Antibody Fv substitutions against a UPF0033 domain-containing protein

The only cysteine in this UPF0033 domain-containing protein lies in a loop at the heart of the binding site, between a nearby glutamate and a helix bearing a tyrosine. All structures and binding effects described here come from computation, not experiment.

Target: MTKYSLDVTGEICPYPLMLTKQKMGTLTTGDQLVVMVDYAKSVEDIPRWAKEEGHSVVAISEVGGTQWEIVLEKV

Starting Fv: VH: EVKLVESGGGLVQPGGSLKLSCAASGITLENNQMSWVRQTPEKRLEWVAYIPKNTDTTYYPDTVKGRFTISRDNAKNSLYLQMSSLRSEDTAMYYCARFYYGPYSSSDKDVWGAGTTVTVSS VL: DIQMTQSPSSLSASLGGKVTITCKASQDIENYLAWYQHKPGKGPRLLIQYASTLEPDIPSRFTGSGSGRDYSFSISNLEPEDIAIYYCLQHYDELTFGGGTQLEIK

The predicted pose of the binder on its target:
Amino acid sequence: MTKYSLDVTGEICPYPLMLTKQKMGTLTTGDQLVVMVDYAKSVEDIPRWAKEEGHSVVAISEVGGTQWEIVLEKV
Amino acid sequence: EVKLVESGGGLVQPGGSLKLSCAASGITLENNQMSWVRQTPEKRLEWVAYIPKNTDTTYYPDTVKGRFTISRDNAKNSLYLQMSSLRSEDTAMYYCARFYYGPYSSSDKDVWGAGTTVTVSS
Amino acid sequence: DIQMTQSPSSLSASLGGKVTITCKASQDIENYLAWYQHKPGKGPRLLIQYASTLEPDIPSRFTGSGSGRDYSFSISNLEPEDIAIYYCLQHYDELTFGGGTQLEIK
Repeated sequence: MTKYSLDVTGEICPYPLMLTKQKMGTLTTGDQLVVMVDYAKSVEDIPRWAKEEGHSVVAISEVGGTQWEIVLEKV
Repeated sequence: EVKLVESGGGLVQPGGSLKLSCAASGITLENNQMSWVRQTPEKRLEWVAYIPKNTDTTYYPDTVKGRFTISRDNAKNSLYLQMSSLRSEDTAMYYCARFYYGPYSSSDKDVWGAGTTVTVSS
Repeated sequence: DIQMTQSPSSLSASLGGKVTITCKASQDIENYLAWYQHKPGKGPRLLIQYASTLEPDIPSRFTGSGSGRDYSFSISNLEPEDIAIYYCLQHYDELTFGGGTQLEIK
């Protein structure tokens, strides 16, 4: 299990989800991806996509008033 | 004043390569997402490359994936598009652009260059 | 991918008149739609973001509306400087421009 990060702060639709999909496609089962976002719609879109693909949403954490971390695990 | 100036266009044969440049002033490319967009002879606009603000992960539509590479040089405050395996359908005016759709400020706005022409022809 | 159908492909109107251009998306794009003006020798210029929000310094005679799949763009009180090609752009999933509309003033 390796933990990777992807900083997509400063990005708006469609880029946070697009880049997350691309990065997740390069990972191996059991790897984790920490996605950093500051676009509120991403907090809905990224977990929804991950669940639809059968991945785990390990955590969603607010970091300050306008930034979030979304932890995904490739299943 | 934010300004983007493209260069490096020209005539190239099919299968050839070309590197486009975009010099920026009034904006620091290091901390900005950037794109390349092209206008075909039929006047269609097509997005062809994206480099995010805070990561090395670049993104391309399927039409150019594996043939085009976007990069930046922070020391020169410049953006690049390396094109290879060029095809006649890559003939276009190429623009560098910074898309911005958010709260407005004097430095945070949508900006495009005037373009550079690439012609792929025998 | 999301297709954008822009209509009409060209149009001609009188000074002081009004024109309307439409874009239809192949799916709901949740108002992630922009309108651009493009003149020869210059880069495209953003006029409207998020379907209806006018950019700073753009005259209020430019308007945008719509939702879901169906979006409209209008220019009232047409001026000679409005001669250009107009494009919609969806940025809900990737980026897709409409086919463009060439506006002429007669």

Numbering runs sequentially along each chain. Initially, the light chain meets target C13 and K41, while heavy CDR-H2 reaches E11 and the helical residues Y15, M18, L19 and Q22. Each mutant is compared with the parent, the best design so far.

1. Following light E30->R and L95->V, the target is predicted to be bound about as well as by the parent, which stays. Light E30 forms a salt bridge with target K41, and light L95 rests against target Y15. Arginine reverses the charge and valine shortens the reach, but the mutant's placement is too uncertain to explain the tie.

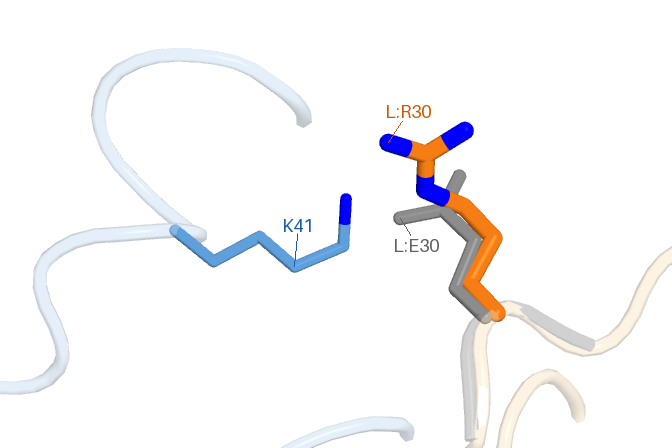
Light E30->R overlaid on the parent's pose near target K41, with old side chains gray, new ones orange and target residues blue. Only one of the repeated predictions is pictured each time, with dashes for its possible hydrogen bonds; the text follows the consensus of the predictions, so the two can differ.

2. On this prediction, heavy P52->V makes binding much stronger, and it is carried forward. In CDR-H2, proline touches target L19, whereas valine touches both L19 and E11. The Fv shifts, losing target Q22 while heavy Q33 and Y50 gain hydrogen bonds to the backbone of target G10 and I12, respectively. Removing the proline ring may let the antibody settle against this loop.

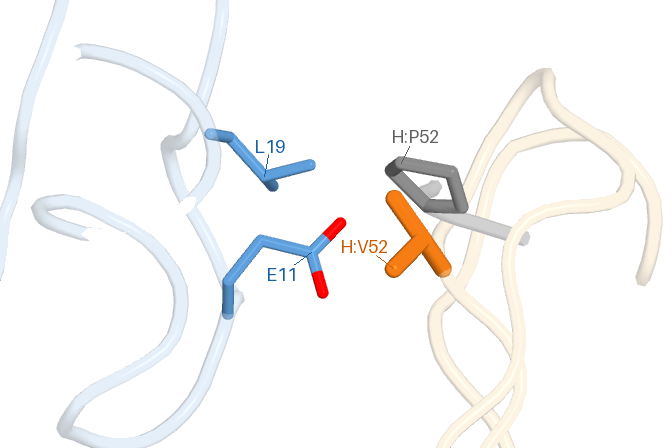
Heavy P52->V beside target E11 and L19.

3. Should heavy Q33->Y, light Y92->D and light E94->R be adopted, the target is expected to be held far more weakly, so the parent stays. In the parent, heavy Q33 bonds to the target G10 backbone, light Y92 lies against target K41, and light E94 engages target C13, P14 and Y15. The mutant cannot be placed reliably, and no single substitution can be blamed.

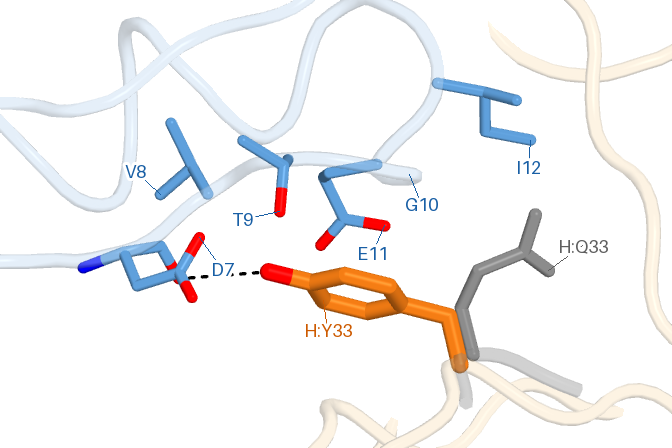
Heavy Q33->Y beside target D7 through I12.

4. With heavy Y101->L and G102->K installed, the Fv is predicted to be a superior binder and becomes the parent. Neither original CDR-H3 residue holds a steady contact. Leucine only grazes target Y39, but lysine lies along target D38 and Y39 and forms a salt bridge with D38. That charge pairing is the likelier source of the gain, although the substitutions arrive together.

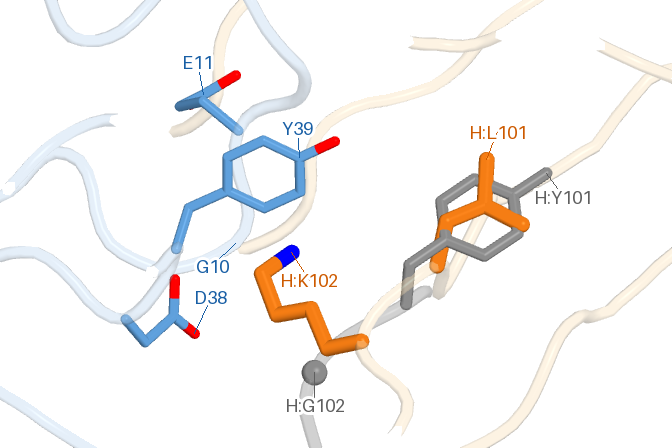
Heavy G102->K and Y101->L near target G10, E11, D38 and Y39.

5. Following heavy Q33->W, predicted binding is far worse than the parent's, and the substitution is dropped. This CDR-H1 glutamine fits against target E11 and bonds to the G10 backbone. The mutant's position is uncertain, but a large ring may not fit here, which would also agree with mutant 3.

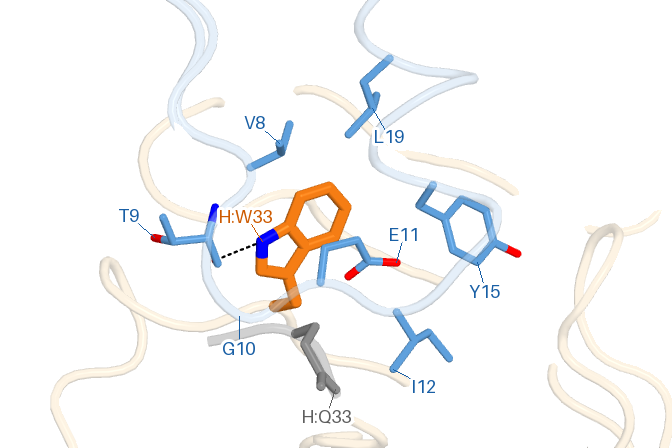
Heavy Q33->W near target V8 through I12, Y15 and L19.

6. As modelled, heavy Y104->G leaves binding essentially unchanged, and the parent stays. The tyrosine only brushes target T66 and glycine makes no lasting contact, so this CDR-H3 side chain appears dispensable.

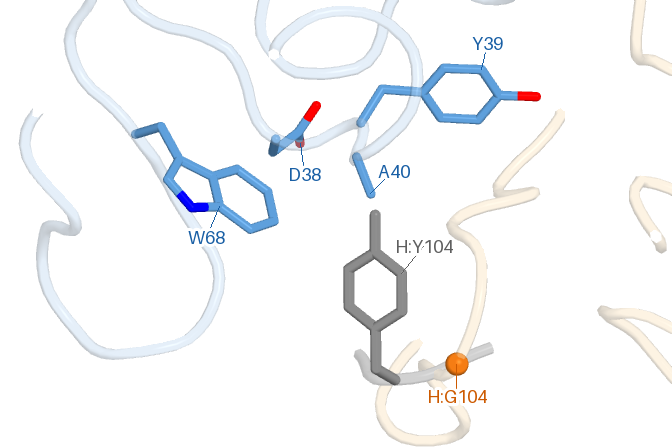
Heavy Y104->G near target D38, Y39, A40 and W68.

7. Should heavy N54->G, heavy F99->P and light Y32->L be adopted, the target is predicted to be held more tightly, and all three are carried forward. Heavy position 54 has no steady contact either way. Proline sits against target I12, which phenylalanine only grazes. Light L32 keeps target K41 and trades Y39 for C13, giving up a hydrogen bond to the K41 backbone. Heavy L101 now reaches target I12, P103 reaches Y39, and K102 bonds to the E11 backbone. A closer CDR-H3 fit may outweigh the lost light-chain contacts, but the credit cannot be divided.

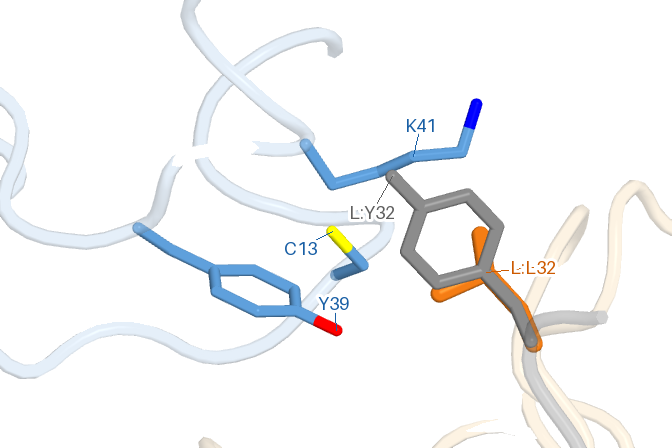
Light Y32->L near target C13, Y39 and K41, with the old binder overlaid on the new pose.

8. With heavy Y50->M and K102->N installed, the Fv is computed to be a far inferior binder, and the parent stays. Methionine keeps target Y15 but loses the tyrosine's hydrogen bonds to E11 and the I12 backbone. Asparagine retains target Y39 and bonds to the D38 backbone, but gives up the salt bridge and the bond to E11. Either loss could contribute.

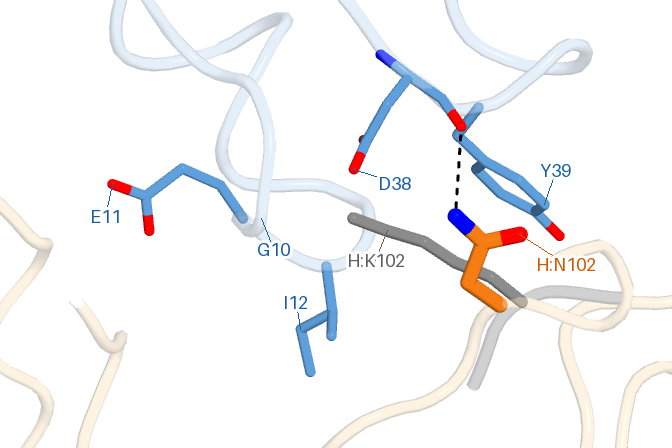
Heavy K102->N near target G10, E11, I12, D38 and Y39.

9. Following light L32->Y and E94->D, the target is expected to be bound far worse than by the parent, and both are dropped. The restored tyrosine keeps target C13 and K41, adds Y39 and hydrogen-bonds to D45. Either acid at light position 94 merely skims target P14. These contacts do not explain the decline.

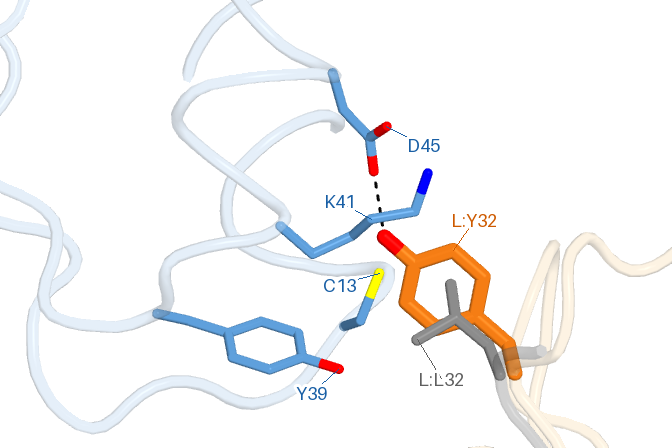
Light L32->Y near target C13, Y39, K41 and D45.

10. On this prediction, heavy K53->S makes binding weaker, so lysine stays. It forms a salt bridge with target D7 and hydrogen bonds with T9. Serine keeps the backbone-mediated bond to target E11 and adds another there, but loses D7 and T9. This CDR-H2 position probably needs lysine's reach and charge.

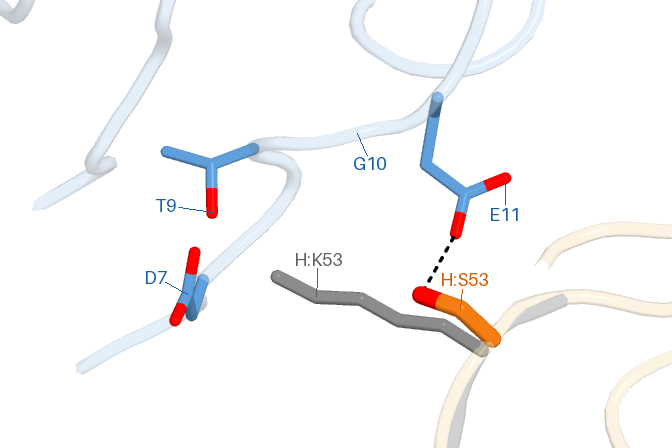
Heavy K53->S near target D7, T9, G10 and E11.

11. Should heavy K102->G be adopted, the modelled hold on the target is far weaker, so this reversal is dropped. Lysine spans target G10, E11, D38 and Y39, whereas glycine just grazes I12. The Fv shifts toward target M18 and Q22, and heavy Q33 and Y50 lose their bonds to the loop backbone. Changed alone here, the lysine appears to anchor the whole pose.

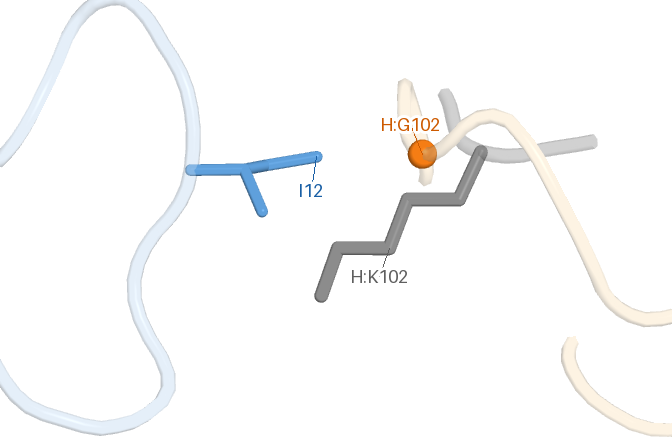
Heavy K102->G near target I12, with the old binder overlaid on the new pose.

12. With heavy Y59->F and light D93->N installed, the Fv is predicted to be an equivalent binder, and the parent stays. Phenylalanine keeps the tyrosine's contacts with target Y15 and M18 and adds L19, suggesting that the hydroxyl matters little. Light position 93 hardly reaches target P14 in either form.

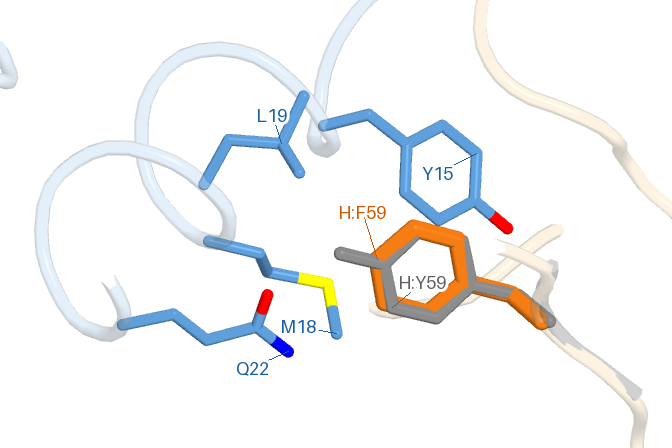
Heavy Y59->F near target Y15, M18, L19 and Q22.

13. Following heavy Q33->D, heavy Y59->E and light Y50->E, computed binding is far worse than the parent's, and none is kept. Heavy D33 loses the bond to target G10 and brings a negative charge close to E11. Heavy E59 keeps target M18 but loses Y15, and light E50 loses faint contacts with target Y39 and K41. The pose shifts. Repulsion and the missing ring at heavy position 59 are both plausible causes.

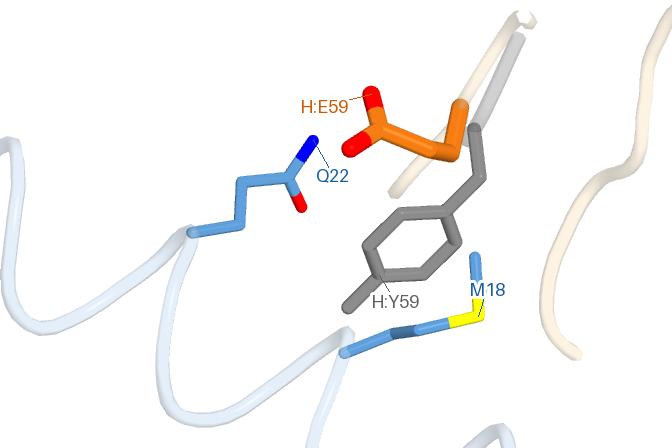
Heavy Y59->E near target M18 and Q22, with the old binder overlaid on the new pose.

14. In the model, heavy K53->S with light L32->D makes binding much weaker, and the parent stays. Serine again loses target D7 and T9. Aspartate keeps leucine's contacts and adds a salt bridge to target K41 and a hydrogen bond to Y39. Yet the decline exceeds that of serine alone, perhaps because these bonds do not repay the cost of stripping water from the acid.

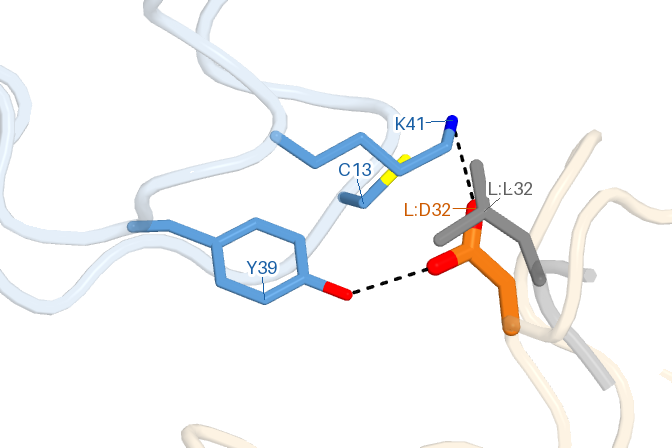
Light L32->D near target C13, Y39 and K41.

15. Should heavy Y59->N be adopted, the target is expected to be held far more weakly, so tyrosine stays. Asparagine still touches target Y15 and M18 and even hydrogen-bonds to Y15, but the contacts of heavy Q33 with target G10 and light L95 with target Y15 lapse. Given mutants 12 and 13, this largely nonpolar patch seems to favor a broad ring.

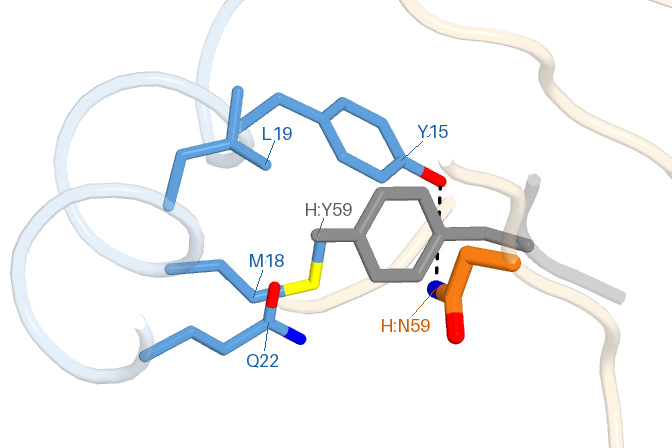
Heavy Y59->N near target Y15, M18, L19 and Q22.

16. With light L32->Y and H91->D installed, the Fv is predicted to be an inferior binder, and both are dropped. Tyrosine keeps target K41 but exchanges C13 for Y39. Aspartate bonds to target Y39 in place of the histidine's bond to the C13 backbone. Releasing the cysteine may contribute, as may the loss of heavy L101 and P103 contacts.

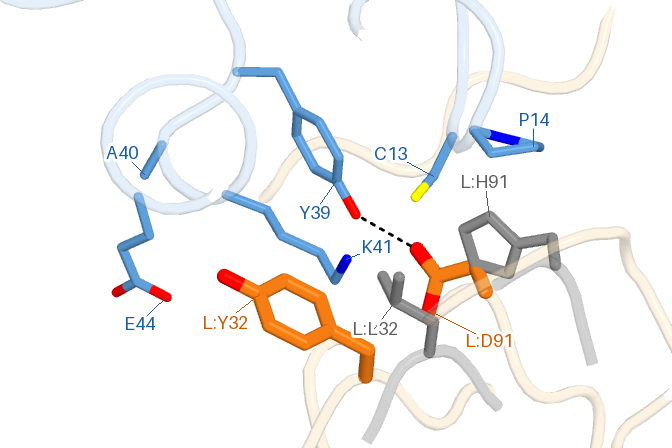
Light L32->Y and H91->D near target C13, P14, Y39, A40, K41 and E44.

17. Following heavy Y50->L, the target is predicted to be bound far worse than by the parent, which stays. Like methionine, leucine touches target Y15 but cannot hydrogen-bond to E11 or the I12 backbone. The pose shifts and heavy K53 loses its salt bridge to target D7, suggesting that nonpolar bulk cannot replace this tyrosine.

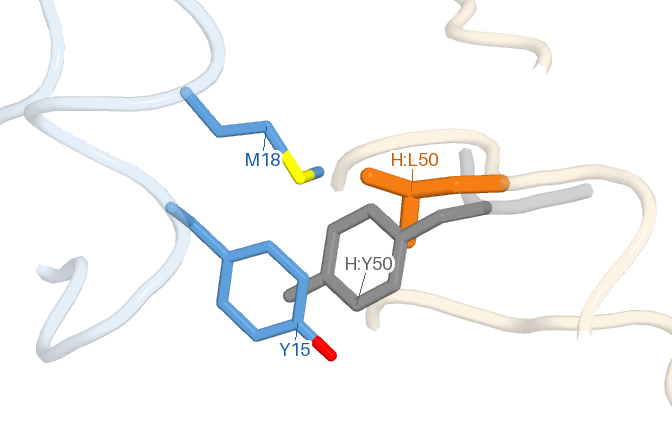
Heavy Y50->L near target Y15 and M18, with the old binder overlaid on the new pose.

Mutant 7 is the best design overall, with a confidently modelled interface and far stronger predicted binding than the starting Fv. It carries heavy P52->V, N54->G, F99->P, Y101->L and G102->K, plus light Y32->L.

Final Fv: VH: EVKLVESGGGLVQPGGSLKLSCAASGITLENNQMSWVRQTPEKRLEWVAYIVKGTDTTYYPDTVKGRFTISRDNAKNSLYLQMSSLRSEDTAMYYCARPYLKPYSSSDKDVWGAGTTVTVSS VL: DIQMTQSPSSLSASLGGKVTITCKASQDIENLLAWYQHKPGKGPRLLIQYASTLEPDIPSRFTGSGSGRDYSFSISNLEPEDIAIYYCLQHYDELTFGGGTQLEIK

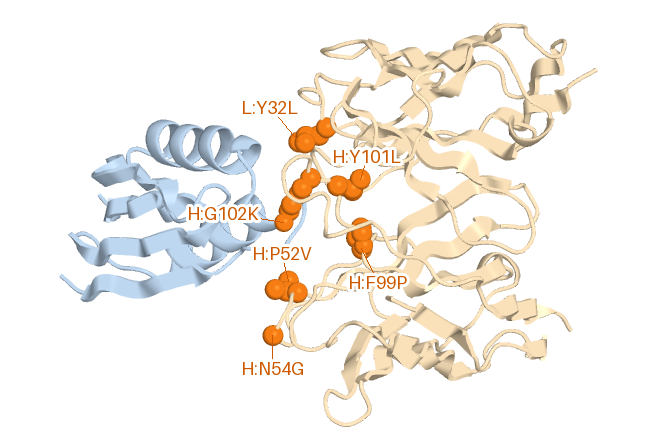
The final complex, with the target pale blue, the binder pale orange and side chains that differ from the start as orange spheres.

The predictions favor a binder that grips the target loop from T9 to C13 and pairs lysines with the acids on either side: heavy K53 with target D7 and heavy K102 with target D38. Heavy Q33 and Y50 supply hydrogen bonds to the loop, with valine at heavy position 52 alongside. Target Y15 and M18 suit an aromatic ring at heavy position 59. Heavy P99 and L101 cover target I12, and light L32 and H91 meet target C13, though their individual worth is unresolved.

The predictions disfavor shortening either lysine, replacing heavy Y50 with an aliphatic residue, or putting a small polar residue at heavy position 59. Rings or an acid at heavy position 33, and tyrosine or aspartate at light position 32, also appear in poorer mutants, mostly alongside other substitutions. Extra polar contacts bring no assured gain, and mutants that shift toward target Q22 at the loop's expense are predicted to bind far more weakly.